# An antibody Fv against a Pseudonocardiaceae ASCH domain-containing protein

The target was an ASCH domain-containing protein from Pseudonocardiaceae: MSPKSVGTIMKHRHERVVILKTGLRVHGADAVTIARLSTTRPADTVPCVEARTWYDGYWVRLDQVSTVKATELISAWTGPGKLPPEPLASAIARLEAQPDATG

The starting heavy chain (HC) and light chain (LC), each numbered sequentially, were: VH: QVQLVQSGAEVKKPGASVKVSCKASGYTFTQFNINWMRQAPGQGLEWMGWIDPDDGTTKYADKFQGRVTFTLDTSISTAYMELSRLRSDDTAVYYCARLEPFTDALDYWGQGTLVTVSS VL: DVVMTQSPLSLPVTLGQPASISCRSSQSLLDDEGNNYLHWYLQKPGQSPQLLIYKASKRFSGVPDRFSGSGSGTDFTLKISRVEAEDVGVYYCMQSFELPLTFGQGTKLEIK

All structures and outcomes came from comparing computed predictions, and none was measured.

## The light-chain loops

Trial 1 changed L to D at LC position 99, in CDR-L3. For binding to the target, this was predicted to be highly beneficial. Leucine had touched target W77 and T78, whereas aspartate touched only W77. Meanwhile HC W47 met target W77, HC W50 moved its hydrogen bond from the backbone of target T78 to that of W77, and the HC F102 backbone bonded to target R16. Aspartate formed no salt bridge, so the gain may have come from this resettling. The variant became the parent, the design carried forward.

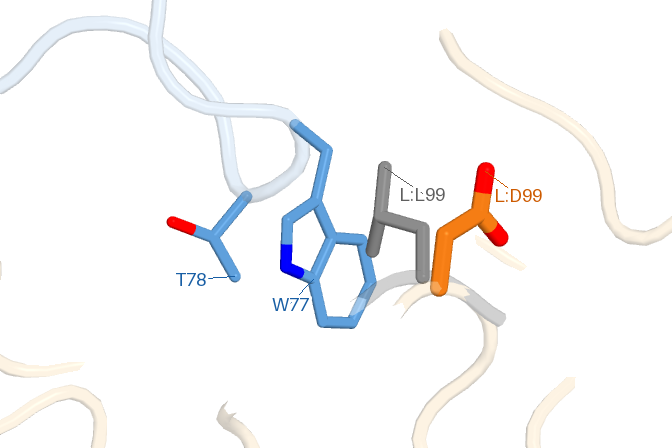
L to D at LC position 99, with the old side chain gray, the new one orange, and target W77 and T78 blue. In every panel, a dashed line is a polar contact in that particular model; a bond that most other predictions lack is treated as absent in the text.

Once trial 2 introduced D to S at LC position 32, in CDR-L1, the antibody became a weaker predicted binder. Aspartate had only grazed target H14, and serine made no lasting contact. So small a difference did not explain the loss. The parent was kept.

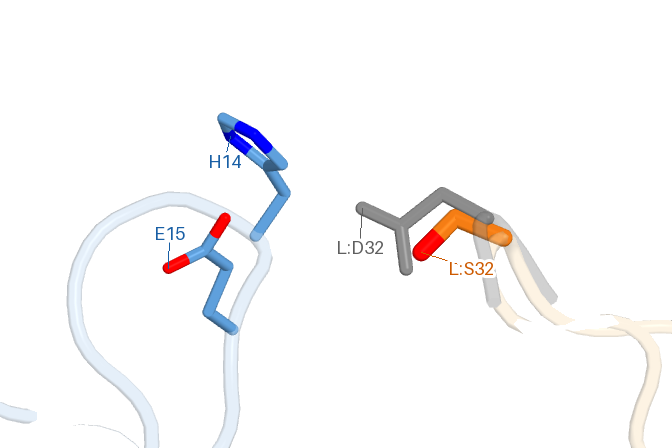
D to S at LC position 32, near target H14 and E15.

## The heavy-chain loops around target K82

Trial 3 combined N to S at HC position 33 (CDR-H1) with F to L at HC position 102 (CDR-H3). Binding was expected to be stronger than the parent's, and both mutations were carried forward. Asparagine had hydrogen-bonded to the target backbone at T78; the smaller serine bonded at P80 and lay against G79. Leucine kept phenylalanine's contact with target Y58, added I9 and T53, and shifted a backbone hydrogen bond from R16 to Y58. HC Q31 also gained a backbone bond with target K82. Smaller side chains may have allowed a closer fit, but neither mutation could be credited alone.

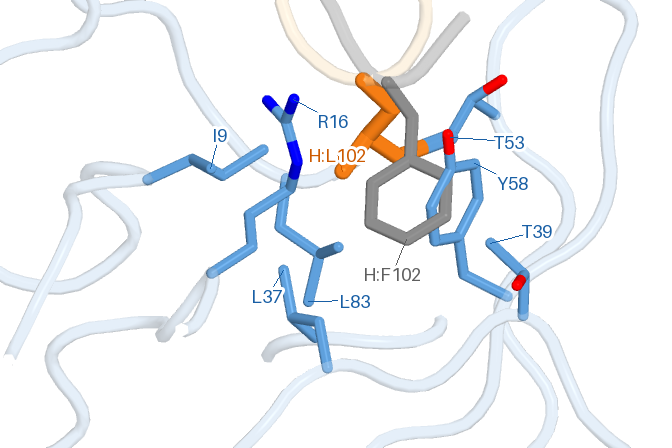
F to L at HC position 102, among target residues including I9, R16, T53 and Y58.

Trial 4 paired Q to I at HC position 31 with S to N at HC position 33, both in CDR-H1. The computed effect on binding was negative, and the pair was dropped. Isoleucine touched target K82 and P84 but lacked glutamine's hydrogen bonds to the K82 and L83 backbone. Asparagine returned to target T78, giving up G79 and P80. Either change could have loosened the hold on this loop.

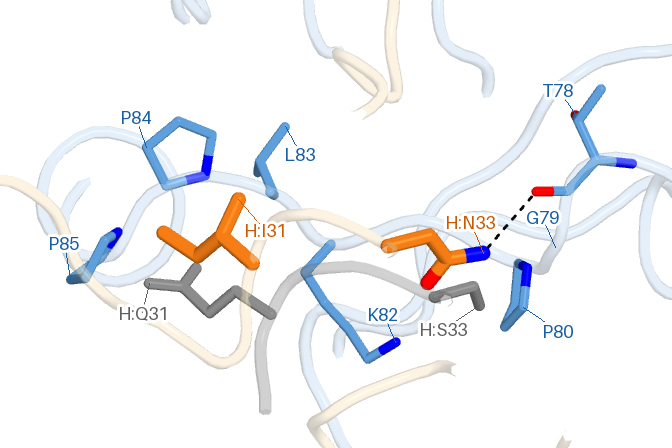
Q to I at HC position 31 and S to N at HC position 33, along target residues from T78 to P85.

Trial 5, D to Y at HC position 54 in CDR-H2, seemed to hurt predicted binding badly and was discarded. Tyrosine still hydrogen-bonded to target S5 and rested against K82, but its neutral ring could not replace aspartate's salt bridge to that lysine. The lost charge was a likely cause, perhaps compounded by added bulk.

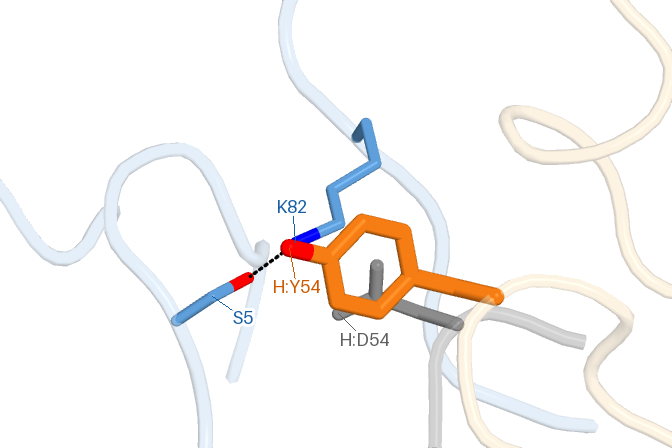
D to Y at HC position 54, beside target S5 and K82.

## The target segment from R36 to T40

In trial 6, E to D at LC position 33, in CDR-L1, weakened modelled affinity and was not kept. Glutamate had formed a salt bridge with target R36 and hydrogen bonds with S38, T39 and T40. Aspartate retained only the salt bridge. Being a methylene shorter, it apparently supplied the charge without the reach.

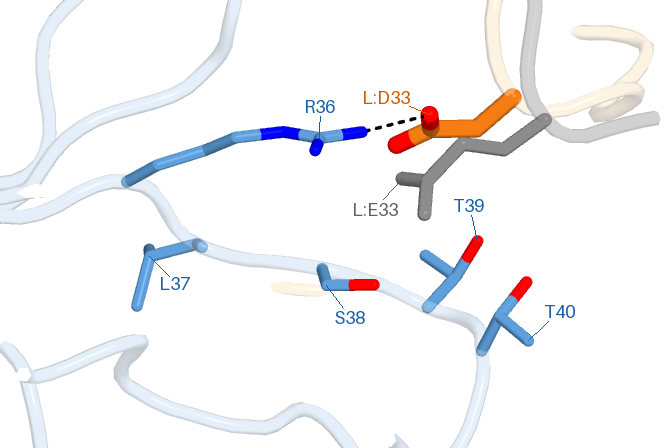
E to D at LC position 33, alongside target R36 through T40.

## The target loop from S75 to P80 and its surroundings

Trial 7 made two CDR-H2 mutations, W to Y at HC position 50 and D to P at HC position 55. For predicted binding they were severely detrimental, and the parent stood. Tryptophan had covered target S75, T78, G79 and P80 and bonded to the W77 backbone; tyrosine reached only T78 and G79. Proline merely brushed target S2, and the salt bridges from HC D55 and D52 to target K4 disappeared. The costs of lost surface and lost charge could not be separated.

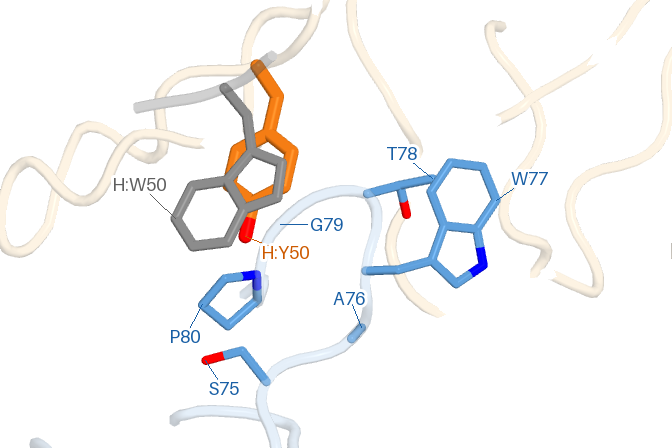
W to Y at HC position 50, against target S75 through P80.

With S to D at HC position 33 and L to F at HC position 102, trial 8 produced a much weaker predicted binder, which was set aside. Aspartate stayed against target G79 but lost serine's bond to the P80 backbone, plausibly because a carboxylate cannot donate a hydrogen bond. Phenylalanine kept leucine's contacts and added target L83, while HC Q31 lost its backbone bond with target K82. The contacts cast more suspicion on aspartate, although crowding by phenylalanine remained possible.

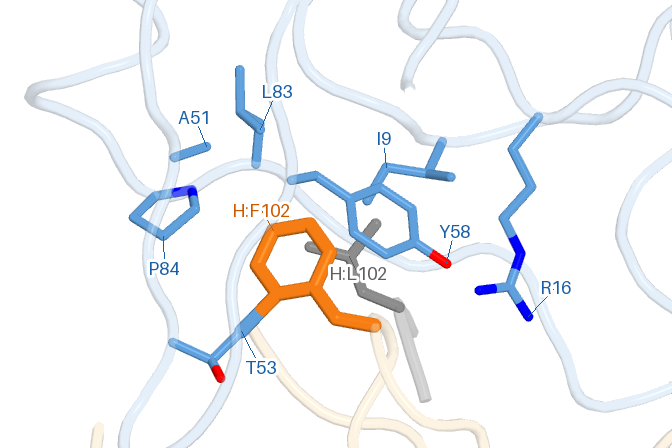
L to F at HC position 102, among target residues including I9, T53, Y58 and L83.

For trial 9, L to I at LC position 101 in CDR-L3, binding was expected to be on par with the parent's. Isoleucine kept the contact with target T78 and added W77, but HC D104 lost its hydrogen bond to target T78. The changes may have cancelled, and leucine stayed.

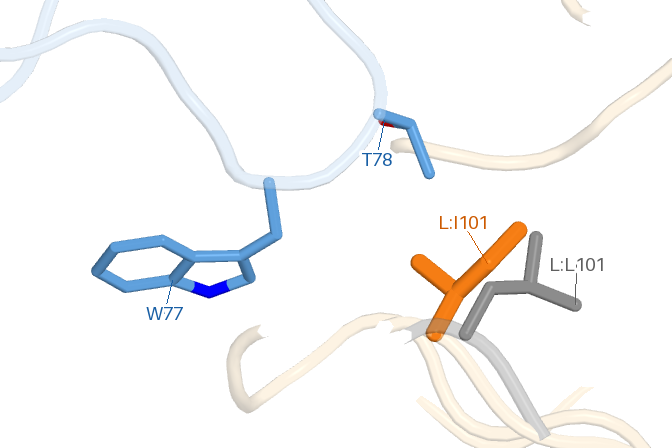
L to I at LC position 101, beside target W77 and T78.

## The light chain at target Y55 and D56

Trial 10 changed Y to L at LC position 54, in the framework, and the predicted effect on binding was neutral. Tyrosine had leaned on target D56, whereas leucine leaned on Y55. LC K58 also met target Y55, and LC S61 met target W54. This patch seemed to accept either arrangement, and tyrosine was retained.

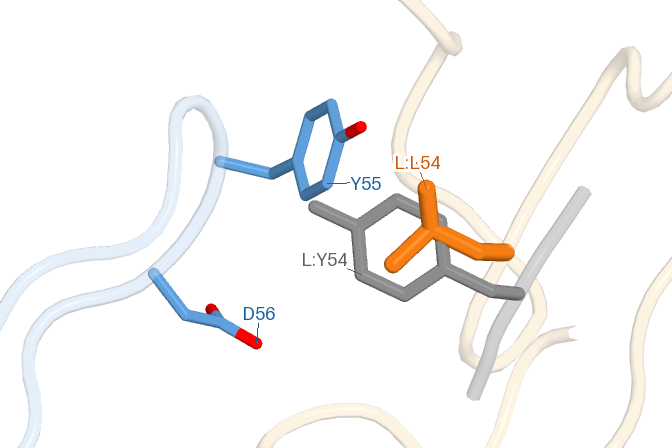
Y to L at LC position 54, beside target Y55 and D56.

Trial 11, K to R at LC position 58 in CDR-L2, seemed not to matter for modelled binding. Each side chain formed a salt bridge with target D56, suggesting that either positive group served. The parent kept lysine.

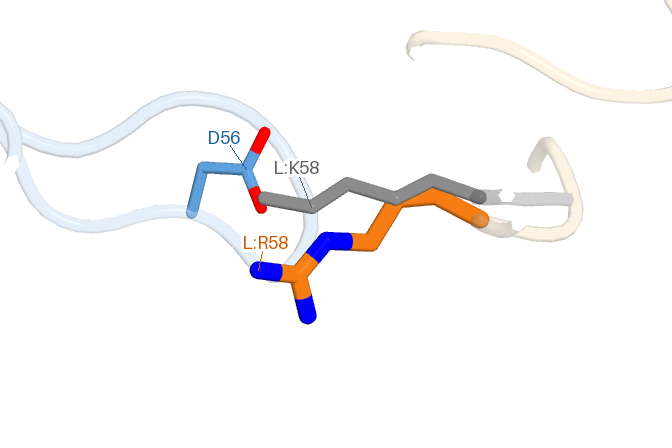
K to R at LC position 58, facing target D56.

## CDR-H3 and CDR-L3 along target W77 to G81

In trial 12, L to V at HC position 99, in CDR-H3, improved predicted affinity, and the variant became the parent. Leucine had contacted target T78 and G79. Valine touched only T78, against which HC N35 now also settled. The shorter side chain may have made room for this neighbour, outweighing a bond lost between LC E33 and the target T40 backbone.

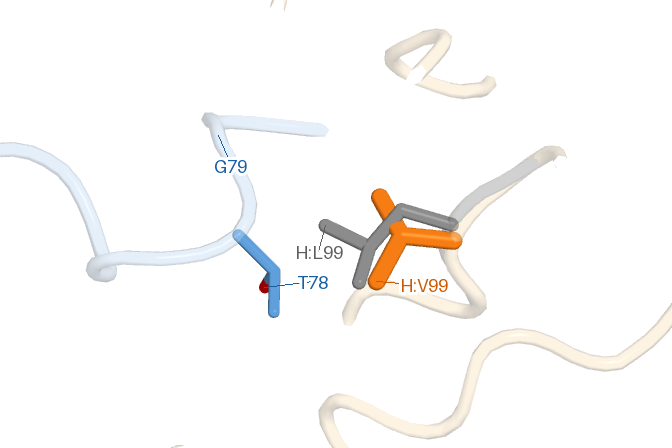
L to V at HC position 99, beside target T78 and G79.

Trial 13 joined Q to V at HC position 31 with P to S at HC position 101, in CDR-H3. The pair was computed to be detrimental to binding and was dropped. Valine preserved glutamine's contacts with target K82 and added W54. Serine kept the backbone bond to target R16 but exchanged proline's packing against I9 and G81 for contact with P80 and a bond to the G81 backbone. Losing proline's rigidity and nonpolar surface may have mattered, though neither mutation was tested alone.

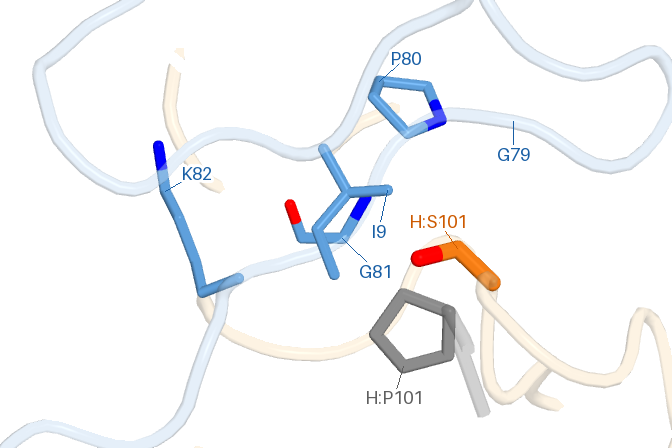
P to S at HC position 101, near target I9 and G79 through K82.

After trial 14 introduced F to K at LC position 97, in CDR-L3, the antibody was predicted to bind neither more tightly nor more weakly. The hydrogen bond to target W77 came from this residue's backbone and survived, which probably explained the tolerance. Phenylalanine stayed.

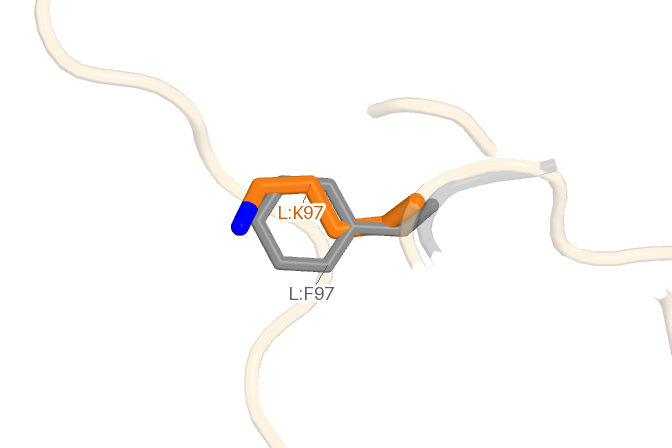
F to K at LC position 97, with no target residue close enough to be drawn.

## The heavy chain near target K4, W54 and Y55

For trial 15, T to D at HC position 57 in CDR-H2, expected binding was about the same as the parent's, and threonine remained. A hydrogen bond to target K4 became a salt bridge. With HC D52 and D55 already near that lysine, another carboxylate may have had little to add.

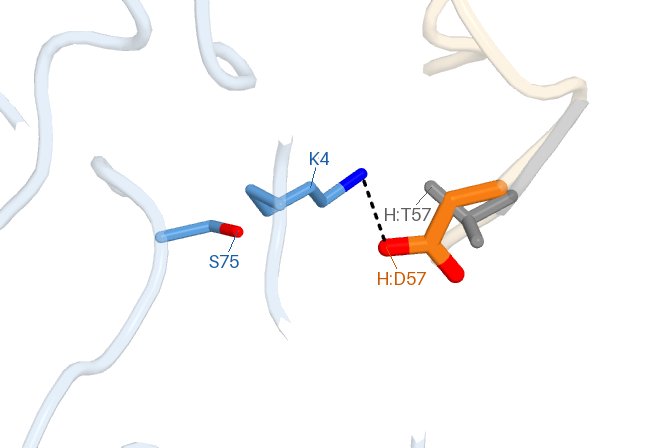
T to D at HC position 57, near target K4 and S75.

Trial 16 changed A to T at HC position 105, in CDR-H3, with a neutral computed effect on binding. Alanine had no persistent target contact, and threonine only skimmed target W54, apparently too lightly to matter. The parent was unchanged.

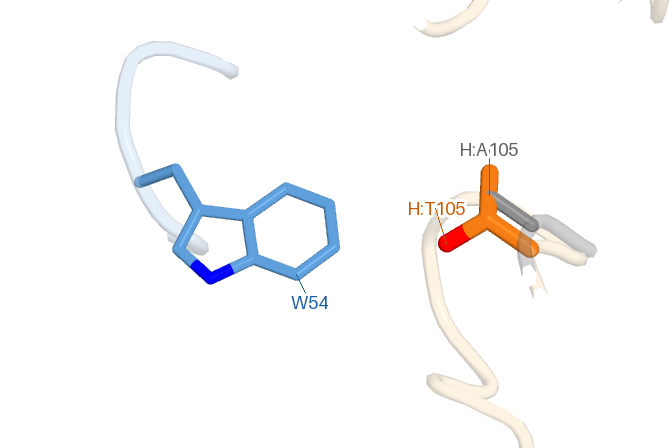
A to T at HC position 105, near target W54.

Trial 17, T to S at HC position 103 in CDR-H3, appeared to make little difference to predicted binding and was not adopted. Threonine had glanced against target Y55 and Y58, whereas serine hydrogen-bonded to Y55. That bond may have been worth little more than one to water.

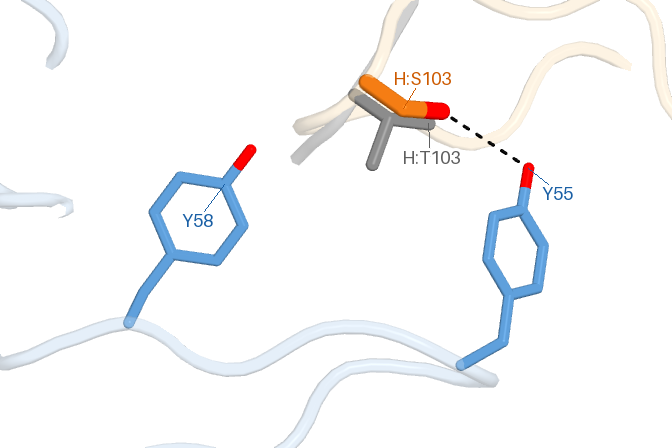
T to S at HC position 103, near target Y55 and Y58.

## The interface as a whole

The best design arose in trial 12 and was predicted to bind far better than the start, with a confidently modelled interface. It carried L to D at LC position 99, N to S at HC position 33, L to V at HC position 99 and F to L at HC position 102.

Its sequence was: VH: QVQLVQSGAEVKKPGASVKVSCKASGYTFTQFSINWMRQAPGQGLEWMGWIDPDDGTTKYADKFQGRVTFTLDTSISTAYMELSRLRSDDTAVYYCARVEPLTDALDYWGQGTLVTVSS VL: DVVMTQSPLSLPVTLGQPASISCRSSQSLLDDEGNNYLHWYLQKPGQSPQLLIYKASKRFSGVPDRFSGSGSGTDFTLKISRVEAEDVGVYYCMQSFEDPLTFGQGTKLEIK

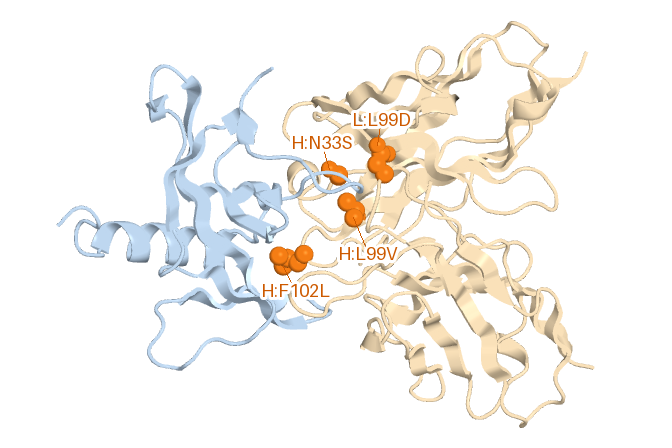
The final complex, with the target pale blue, the binder pale orange and side chains that differ from the start as orange spheres.

The predictions favored a close fit along the target loop from S75 to K82, with a broad tryptophan at HC 50, a compact valine at HC 99 and aspartate rather than leucine at LC 99. They also favored aspartate at HC 54 for target K82, and glutamate at LC 33, long enough to engage target S38 and T39 as well as R36. Paired mutations gave less certain support to glutamine at HC 31, a small hydrogen-bond donor at HC 33, an acid at HC 55 for target K4, and proline and leucine at HC 101 and 102 near target I9.

The substitutions tried at LC 54, 58, 97 and 101 and HC 57, 103 and 105 were tolerated without benefit. The predictions argued against removing the acid at HC 54 or LC 32, shortening it at LC 33, and combining mutations that gave up hydrogen bonds to the target backbone between W77 and L83.